# Reshaping an antibody Fv against glycine cleavage system H protein

The target is the glycine cleavage system H protein of Myxococcus xanthus: MADNIPGDLKYTREHEWARVQGTSVVVGVTQHAQESLGDVVYVELPKVGSTVTEGKQFGVIESTKAVSELYSPLTGKVVKVNDGLSDNPSTVNTDPYGAGWIVEIEPSDPKQVDGLMDAAAYTALLQNS

The starting binder is an antibody Fv: VH: QVQLVQSGAEVKKPGASVKVSCKASGYDATYRDIHWVRQAPGQGLEWMGYILMSKGKTKYNEKFRGKATMTSDTSASTAYMELSSLRSDDTAVYYCARERRFEPYFAYWGQGTTVTVSS VL: DIVMTQSPSTLSASVGDRVTITCKASQDIGNELAWYQQKPGKAPKLLISDASSLQSGVPSRFSGSGSGTEFTLTISSLQPDDFATYFCQQYDSLPLTFGQGTKLEIK

Modelled complex:
Amino acid sequence: MADNIPGDLKYTREHEWARVQGTSVVVGVTQHAQESLGDVVYVELPKVGSTVTEGKQFGVIESTKAVSELYSPLTGKVVKVNDGLSDNPSTVNTDPYGAGWIVEIEPSDPKQVDGLMDAAAYTALLQNS
Amino acid sequence: QVQLVQSGAEVKKPGASVKVSCKASGYDATYRDIHWVRQAPGQGLEWMGYILMSKGKTKYNEKFRGKATMTSDTSASTAYMELSSLRSDDTAVYYCARERRFEPYFAYWGQGTTVTVSS
Amino acid sequence: DIVMTQSPSTLSASVGDRVTITCKASQDIGNELAWYQQKPGKAPKLLISDASSLQSGVPSRFSGSGSGTEFTLTISSLQPDDFATYFCQQYDSLPLTFGQGTKLEIK
Repeated sequence: MADNIPGDLKYTREHEWARVQGTSVVVGVTQHAQESLGDVVYVELPKVGSTVTEGKQFGVIESTKAVSELYSPLTGKVVKVNDGLSDNPSTVNTDPYGAGWIVEIEPSDPKQVDGLMDAAAYTALLQNS
Repeated sequence: QVQLVQSGAEVKKPGASVKVSCKASGYDATYRDIHWVRQAPGQGLEWMGYILMSKGKTKYNEKFRGKATMTSDTSASTAYMELSSLRSDDTAVYYCARERRFEPYFAYWGQGTTVTVSS
Repeated sequence: DIVMTQSPSTLSASVGDRVTITCKASQDIGNELAWYQQKPGKAPKLLISDASSLQSGVPSRFSGSGSGTEFTLTISSLQPDDFATYFCQQYDSLPLTFGQGTKLEIK
């Protein structure tokens, strides 16, 4: 089984990924998360300008069979949201690491990224869960 | 460690209503969904629906729409299920249950609340 | 709704026996099936997810197999603690549905 776990991303135990882009961080759910959820039909996005807190809910993701909170990997300010998910939430399933991104966060402290899991650690998490 | 503790047994007459509670404890309990499952005497398990605790968003099995109303009190980490217009065939044990993340099978169960409807 | 049908409804067996319980889905559910054990007066206990993934703390004598529409739960050598009712549950689509149960009784 080929688990698509890009080597250049950071990850959480809650199956979110983070990509550093300059002073901000783009966040989405992993290939594992979208497979577990099944067909995504709705994503509740936070408001741009709002504050998110590490380990706390920033949104909701709903599939045909489940509903779950989305947890922030970092504390910071929402600077951008993927508005395309309102019309086409299934993009989370088809391109979770690309067009299926969810929010972009400007971290309150950029060092927070150093506390996230790398691809090897996340791979180990999936093999042990 | 997540724990689900339910309110005690209830005896009701036909036509009455009952409200069952399910208190979640453990880390971050207010941000997870709670499912309700019933089991009539000597019978199997029936999924009734879920509520997303933090937002109050609900999804019902259509069989129970209009019979069951699910609500939550985030500040008390408690989910509620109210059954209206009780009939004798609503006699059952009602469980709350909680899934693992993204996967709707139930690793955590409350102890169950017996509701008896008799005339 | 996806109908889950278990067989047999009741099974009598002795300590040390190998037992197999079958669960059939009315449509293809992939591997999205869980198995539960329930003892009288207690809530169900999760044994297996994803048709075959054994939960932590569940004895290795329990195993699950199958995909699509047919699934089995096997207990390789029955122990006294295993006498209970067993349920399968699909989670491929809403509403979530359970099999009617298999009561495993001591012979």

Binder residues carry H: for the heavy chain or L: for the light chain, and target residues have no prefix. Numbering runs sequentially along each chain. Every structure and outcome here is a computer prediction, with no experiment to confirm it.

The site combines a nonpolar surface, including Leu37 in a helix and Val60, Val67 and Tyr71 on strands, with several glutamates and the loop residue Lys65. At the start, the heavy chain's three binding loops (CDRs) cover most of it, while the light chain meets Lys65. Each mutant is built from and compared with the template, the best design so far.

## H:D28L/F102N

What happens when H:D28L in CDR-H1 is paired with H:F102N in CDR-H3? The mutant is far less likely to bind, by the model, and is discarded.

H:Asp28 has no steady target contact, whereas H:Phe102 nestles against His15, Ala33, Leu37 and Ser68. Small, polar asparagine is probably a poor substitute in that largely nonpolar patch. However, the mutant cannot be placed reliably, and neither replacement is tested alone.

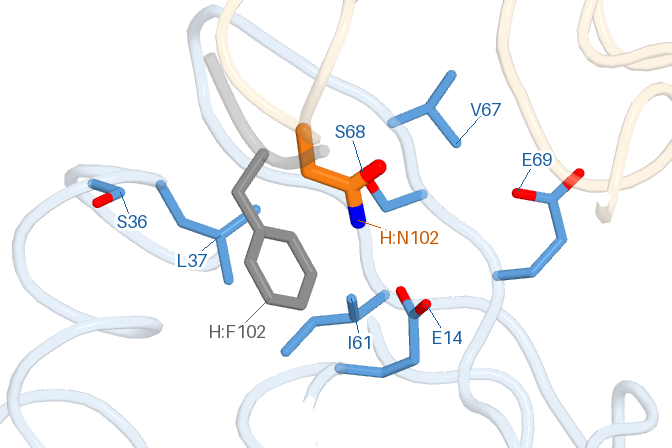
H:F102N, laid onto the template's pose, with the old side chain gray, the new one orange and target residues including Leu37, Ile61 and Ser68 blue. Dashes in these pictures mark polar contacts in a single prediction; the text goes by what most predictions agree on, which may be fewer bonds.

## H:R32G

How does CDR-H1 respond to H:R32G? The replacement is predicted to strengthen binding, and this mutant becomes the template.

H:Arg32 forms a salt bridge with Glu14, and both hydrogen-bonds to and rests against Tyr71. Glycine gives these up, but its backbone hydrogen-bonds to Glu69. Nearby, H:Tyr31 trades a backbone hydrogen bond to Tyr71 for packing against it, and H:Asp33 settles onto Val67. The loop seems to find a better overall fit, worth more than the lost salt bridge.

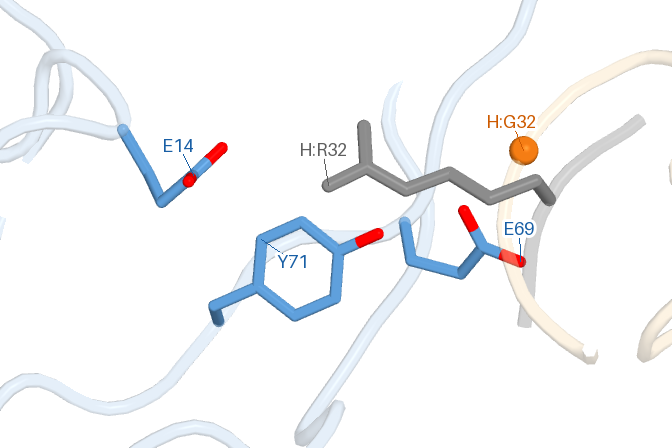
H:R32G with target residues Glu14, Glu69 and Tyr71.

## L:D92E

Does a longer acid in CDR-L3, L:D92E, make a difference? The modelled interaction stays about the same, so the template is kept.

Aspartate and glutamate alike only graze Lys65. An opposite charge nearby does not guarantee a salt bridge, even with extra reach.

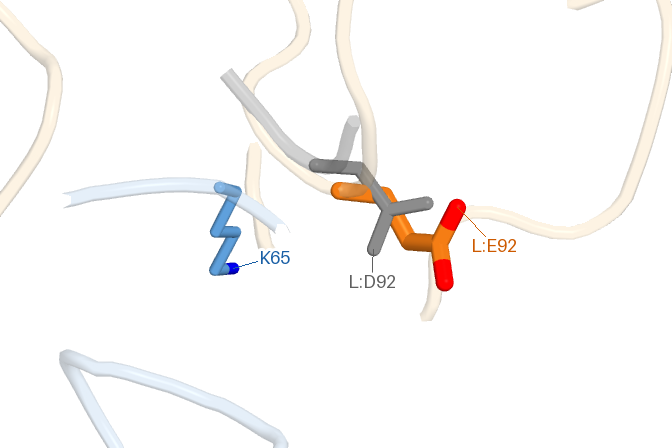
L:D92E beside target residue Lys65.

## H:Y31R/K57I

What if H:Y31R/K57I adds a positive charge to CDR-H1 and removes one from CDR-H2? The pair is expected to enhance affinity greatly, and both replacements enter the template.

H:Tyr31 lies against Gln57, Glu69 and Tyr71. Arginine keeps the Tyr71 contact while adding a salt bridge to Glu14 and a hydrogen bond to the Gly55 backbone. H:Lys57 pairs with Glu62, whereas isoleucine makes a nonpolar contact with Val67. Elsewhere, H:Leu52 gains packing with Ser68 and H:Ser54 a hydrogen bond to Gln57. Both new side chains suit their surroundings, and their contributions cannot be separated.

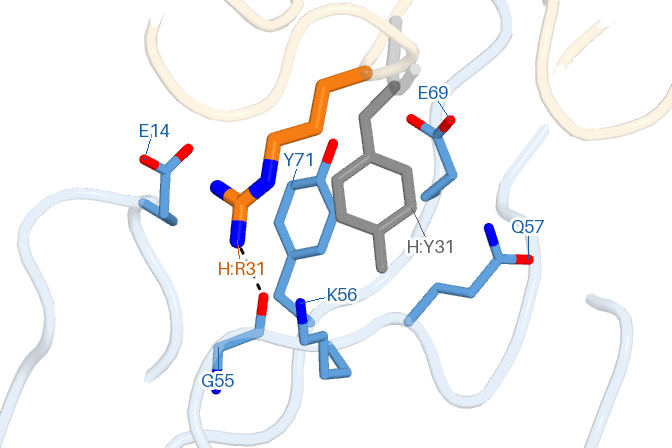
H:Y31R among target residues including Glu14, Gly55 and Tyr71.

## H:R31V/D33Y

How does a less charged CDR-H1, with H:R31V/D33Y, fare? It is far inferior by the score, and the template stands.

Valine cannot reproduce the polar bonds of H:Arg31 to Glu14 and Gly55, and tyrosine may be too bulky where H:Asp33 meets Val67. With no dependable structure for the mutant, either explanation remains an inference.

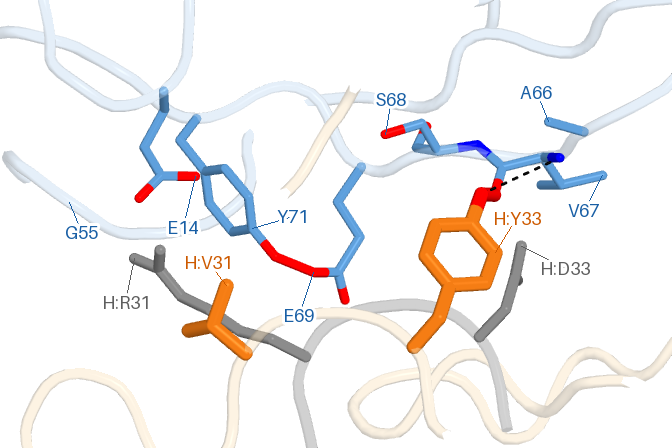
H:R31V/D33Y with target residues including Glu14, Gly55, Val67 and Tyr71.

## H:S54T/K55R/F102L and L:L94F

What comes of H:S54T/K55R/F102L and L:L94F, each keeping its broad chemical class? Together they are predicted to weaken binding sharply, and none is kept.

In the template, H:Ser54 hydrogen-bonds to Gln57 and Glu69, H:Lys55 pairs with Glu44, H:Phe102 covers the patch around Leu37, and L:Leu94 leans on Lys65. The model finds no convincing arrangement for the mutant. Similar chemistry may not make up for altered shape, though no single replacement can be blamed.

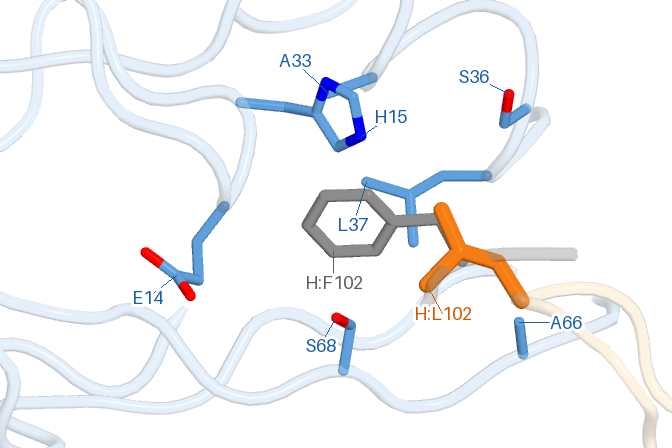
H:F102L with target residues including His15, Ala33, Leu37 and Ser68.

## H:Y50L/L52F and L:Y91E/L94E

Suppose H:Y50L/L52F moves an aromatic ring along CDR-H2 while L:Y91E/L94E adds acids to CDR-L3: what follows? The modelled interaction gets much weaker, leaving the template unchanged.

H:Tyr50 and H:Leu52 together cover the stretch from Ala66 to Glu69. The backbone of L:Tyr91 hydrogen-bonds to Lys65, which L:Leu94 also contacts. Glutamates could in principle attract that lysine, but disturbed packing may outweigh any attraction. The mutant's position is too uncertain to tell.

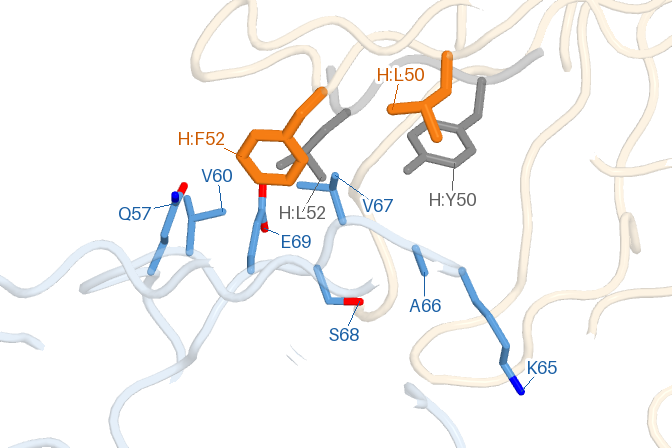
H:Y50L/L52F with target residues including Ala66, Val67, Ser68 and Glu69.

## H:S54R and L:L94A

What results from enlarging one side chain with H:S54R and trimming another with L:L94A? The combination is expected to reduce affinity substantially and is dropped.

H:Ser54 hydrogen-bonds to Gln57 and Glu69, whereas arginine brings its positive charge close to Lys56. Alanine only brushes Lys65, where L:Leu94 packs. The contacts of H:Asp33 with Val67 and H:Leu52 with Ser68 also disappear. Repulsion and lost packing are both plausible causes.

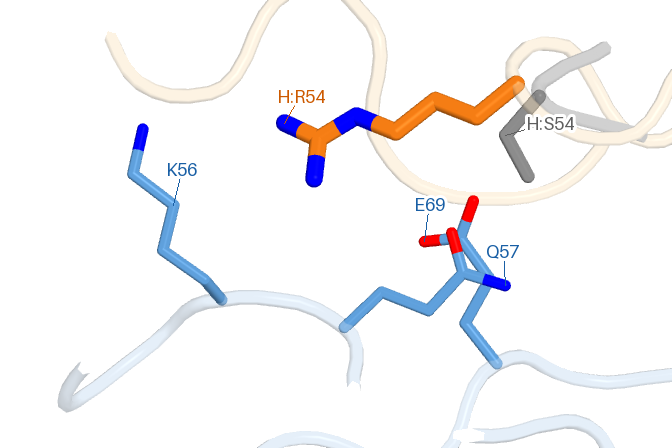
H:S54R with target residues Lys56, Gln57 and Glu69.

## H:P104S

What does H:P104S do in CDR-H3? This mutant is more likely to bind, by the model, and takes over as the template.

Proline makes only glancing contact with Lys65, and serine with Lys65 and Ala66, so the contacts do not explain the gain. Perhaps releasing proline's backbone constraint lets the loop sit more comfortably.

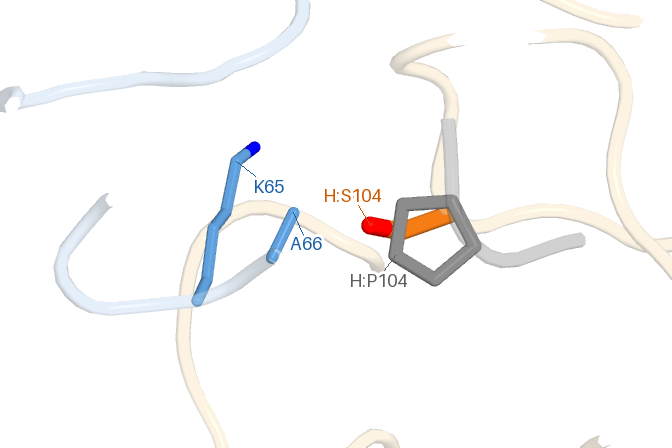
H:P104S beside target residues Lys65 and Ala66.

## H:R101H and L:S93A

How do H:R101H in CDR-H3 and L:S93A in CDR-L3 compare with the template? Predicted binding is essentially unchanged, and the mutant is not adopted.

H:Arg101 forms salt bridges with Glu14 and Glu16 and a hydrogen bond to Ser68. Histidine loses these, but hydrogen-bonds to Glu14 and retains both the Tyr71 packing and the bonds to the Glu14 and Glu69 backbones. H:Phe102 gains Val29, while H:Asp33 loses Val67 and H:Glu103 loses Ser36. Neither L:Ser93 nor its replacement steadily touches the target. These salt bridges appear dispensable.

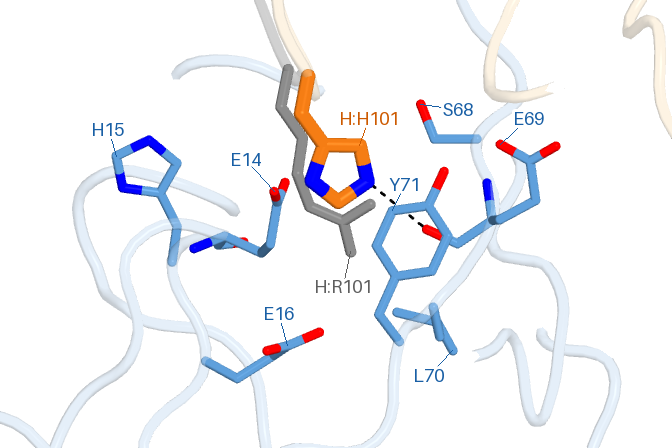
H:R101H with target residues including Glu14, Glu16, Glu69 and Tyr71.

## H:G32R/L52R/R101K and L:Q55Y

Where does H:G32R/L52R/R101K with L:Q55Y take the design? Binding is predicted to weaken greatly, so the template stays.

H:G32R reverses an earlier gain, H:L52R puts a charge where leucine covers Val67, and lysine offers fewer hydrogen-bonding options than H:Arg101. L:Gln55 scarcely reaches Ser129. The heavy-chain replacements are the likelier causes, but no trustworthy complex emerges to distinguish them.

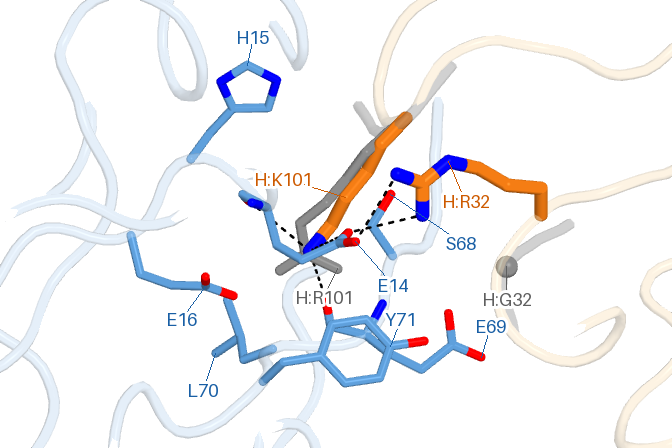
H:G32R/R101K with target residues including Glu14, Glu16, Glu69 and Tyr71.

## H:T30G/D33T/R101H and L:L96F

What about H:T30G/D33T/R101H combined with L:L96F? The mutant is superior by the score, and all four replacements pass into the template.

L:Leu96 has no steady target contact, but phenylalanine lies against Lys65, whose hydrocarbon stem suits an aromatic ring. H:Gly30 loses threonine's faint touch on Glu69, and H:Thr33 only skims Val67, where aspartate packs. H:His101 gives up arginine's salt bridges yet still rests against Glu14 and Tyr71 and bonds to the Glu69 backbone. Again H:Phe102 gains Val29 and H:Glu103 loses Ser36.

Since H:R101H appears earlier in a neutral mutant, the new ring or the removal of an acid near an acidic surface may matter more. Neither is isolated.

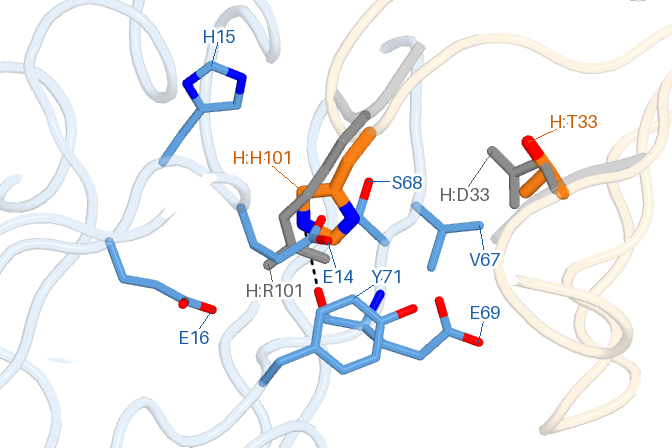
H:D33T/R101H with target residues including Glu14, Val67, Glu69 and Tyr71.

## L:Q55Y

What does L:Q55Y in CDR-L2 do on its own? Expected affinity holds about level, and the template is retained.

Neither glutamine nor tyrosine has a steady target contact here. H:Glu103 gains hydrogen bonds to the target's His32 and Ser36, without evident benefit. This supports the inference that the heavy-chain replacements cause the loss in the earlier mutant containing L:Q55Y.

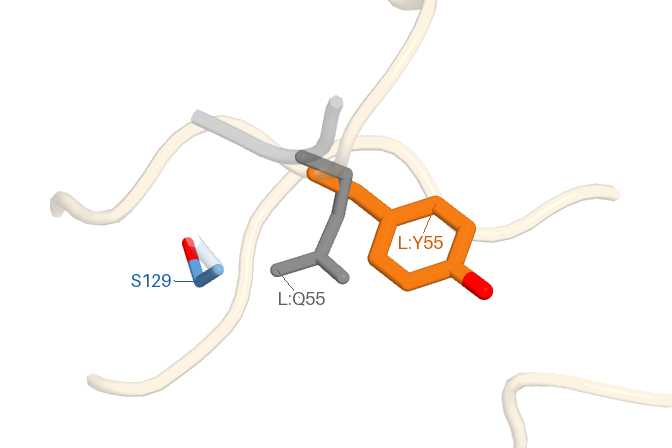
L:Q55Y with target residue Ser129.

## H:G32Y

What happens when H:G32Y places a large ring in CDR-H1? The mutant is about as likely to bind, by the model, so glycine stays.

Tyrosine keeps the backbone hydrogen bond to Glu69, hydrogen-bonds to Glu14 and lies against Glu14 and Tyr71. H:Arg31 regains a salt bridge to Glu14, and hydrogen bonds form from H:Ser54 to Gln57 and H:Glu103 to His32. The added contacts bring no clear gain. Small size therefore seems unnecessary here, and the backbone bond, which glycine and tyrosine share but the starting arginine lacks, may be what counts.

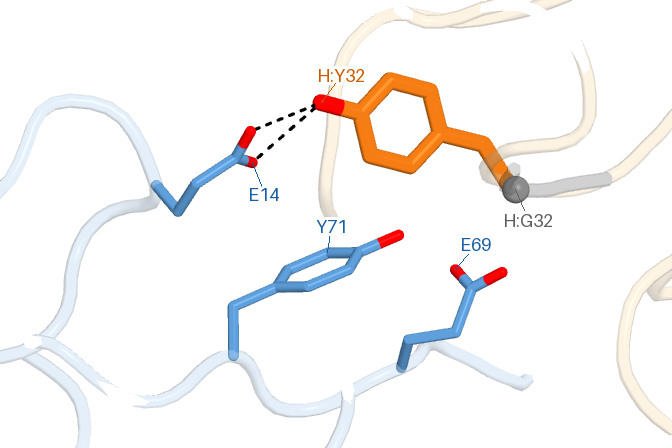
H:G32Y with target residues Glu14, Glu69 and Tyr71.

## The final design and what the target favors

The best design carries H:T30G/Y31R/R32G/D33T/K57I/R101H/P104S and L:L96F. It is predicted to bind far more strongly than the start, and its interface is modelled with confidence.

Its sequence is: VH: QVQLVQSGAEVKKPGASVKVSCKASGYDAGRGTIHWVRQAPGQGLEWMGYILMSKGITKYNEKFRGKATMTSDTSASTAYMELSSLRSDDTAVYYCARERHFESYFAYWGQGTTVTVSS VL: DIVMTQSPSTLSASVGDRVTITCKASQDIGNELAWYQQKPGKAPKLLISDASSLQSGVPSRFSGSGSGTEFTLTISSLQPDDFATYFCQQYDSLPFTFGQGTKLEIK

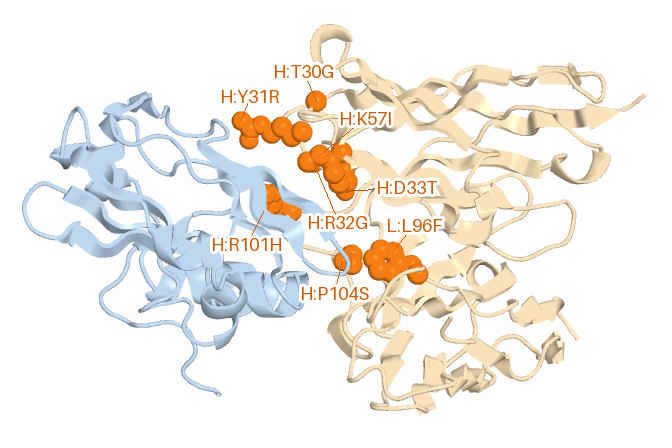
The whole final complex, with the target pale blue, the binder pale orange and side chains that differ from the start as orange spheres.

The predictions favor a nonpolar core. H:Phe102 supplies an aromatic ring against His15, Val29, Ala33, Leu37, Ile61 and Ser68, while H:Tyr50, H:Leu52 and H:Ile57 cover Val67. Around Lys65, they favor an acid at L:Glu32, a backbone hydrogen bond from L:Tyr91, and hydrophobic support from L:Leu94 and L:Phe96.

The favored polar contacts center on Glu69, held by the H:Gly32 backbone, the small hydroxyl side chain of H:Ser54, and H:His101, where arginine serves about as well. Long, basic side chains suit H:Arg31, which reaches Gly55 and Tyr71, and H:Lys55, which pairs with Glu44.

The predictions disfavor mutants that shrink H:Phe102, disturb the packing over Val67, replace L:Leu94 or put a positive charge beside Lys56, although each warning comes from combined replacements. Despite the site's many glutamates, they appear to reward close fit and backbone hydrogen bonds more consistently than additional salt bridges.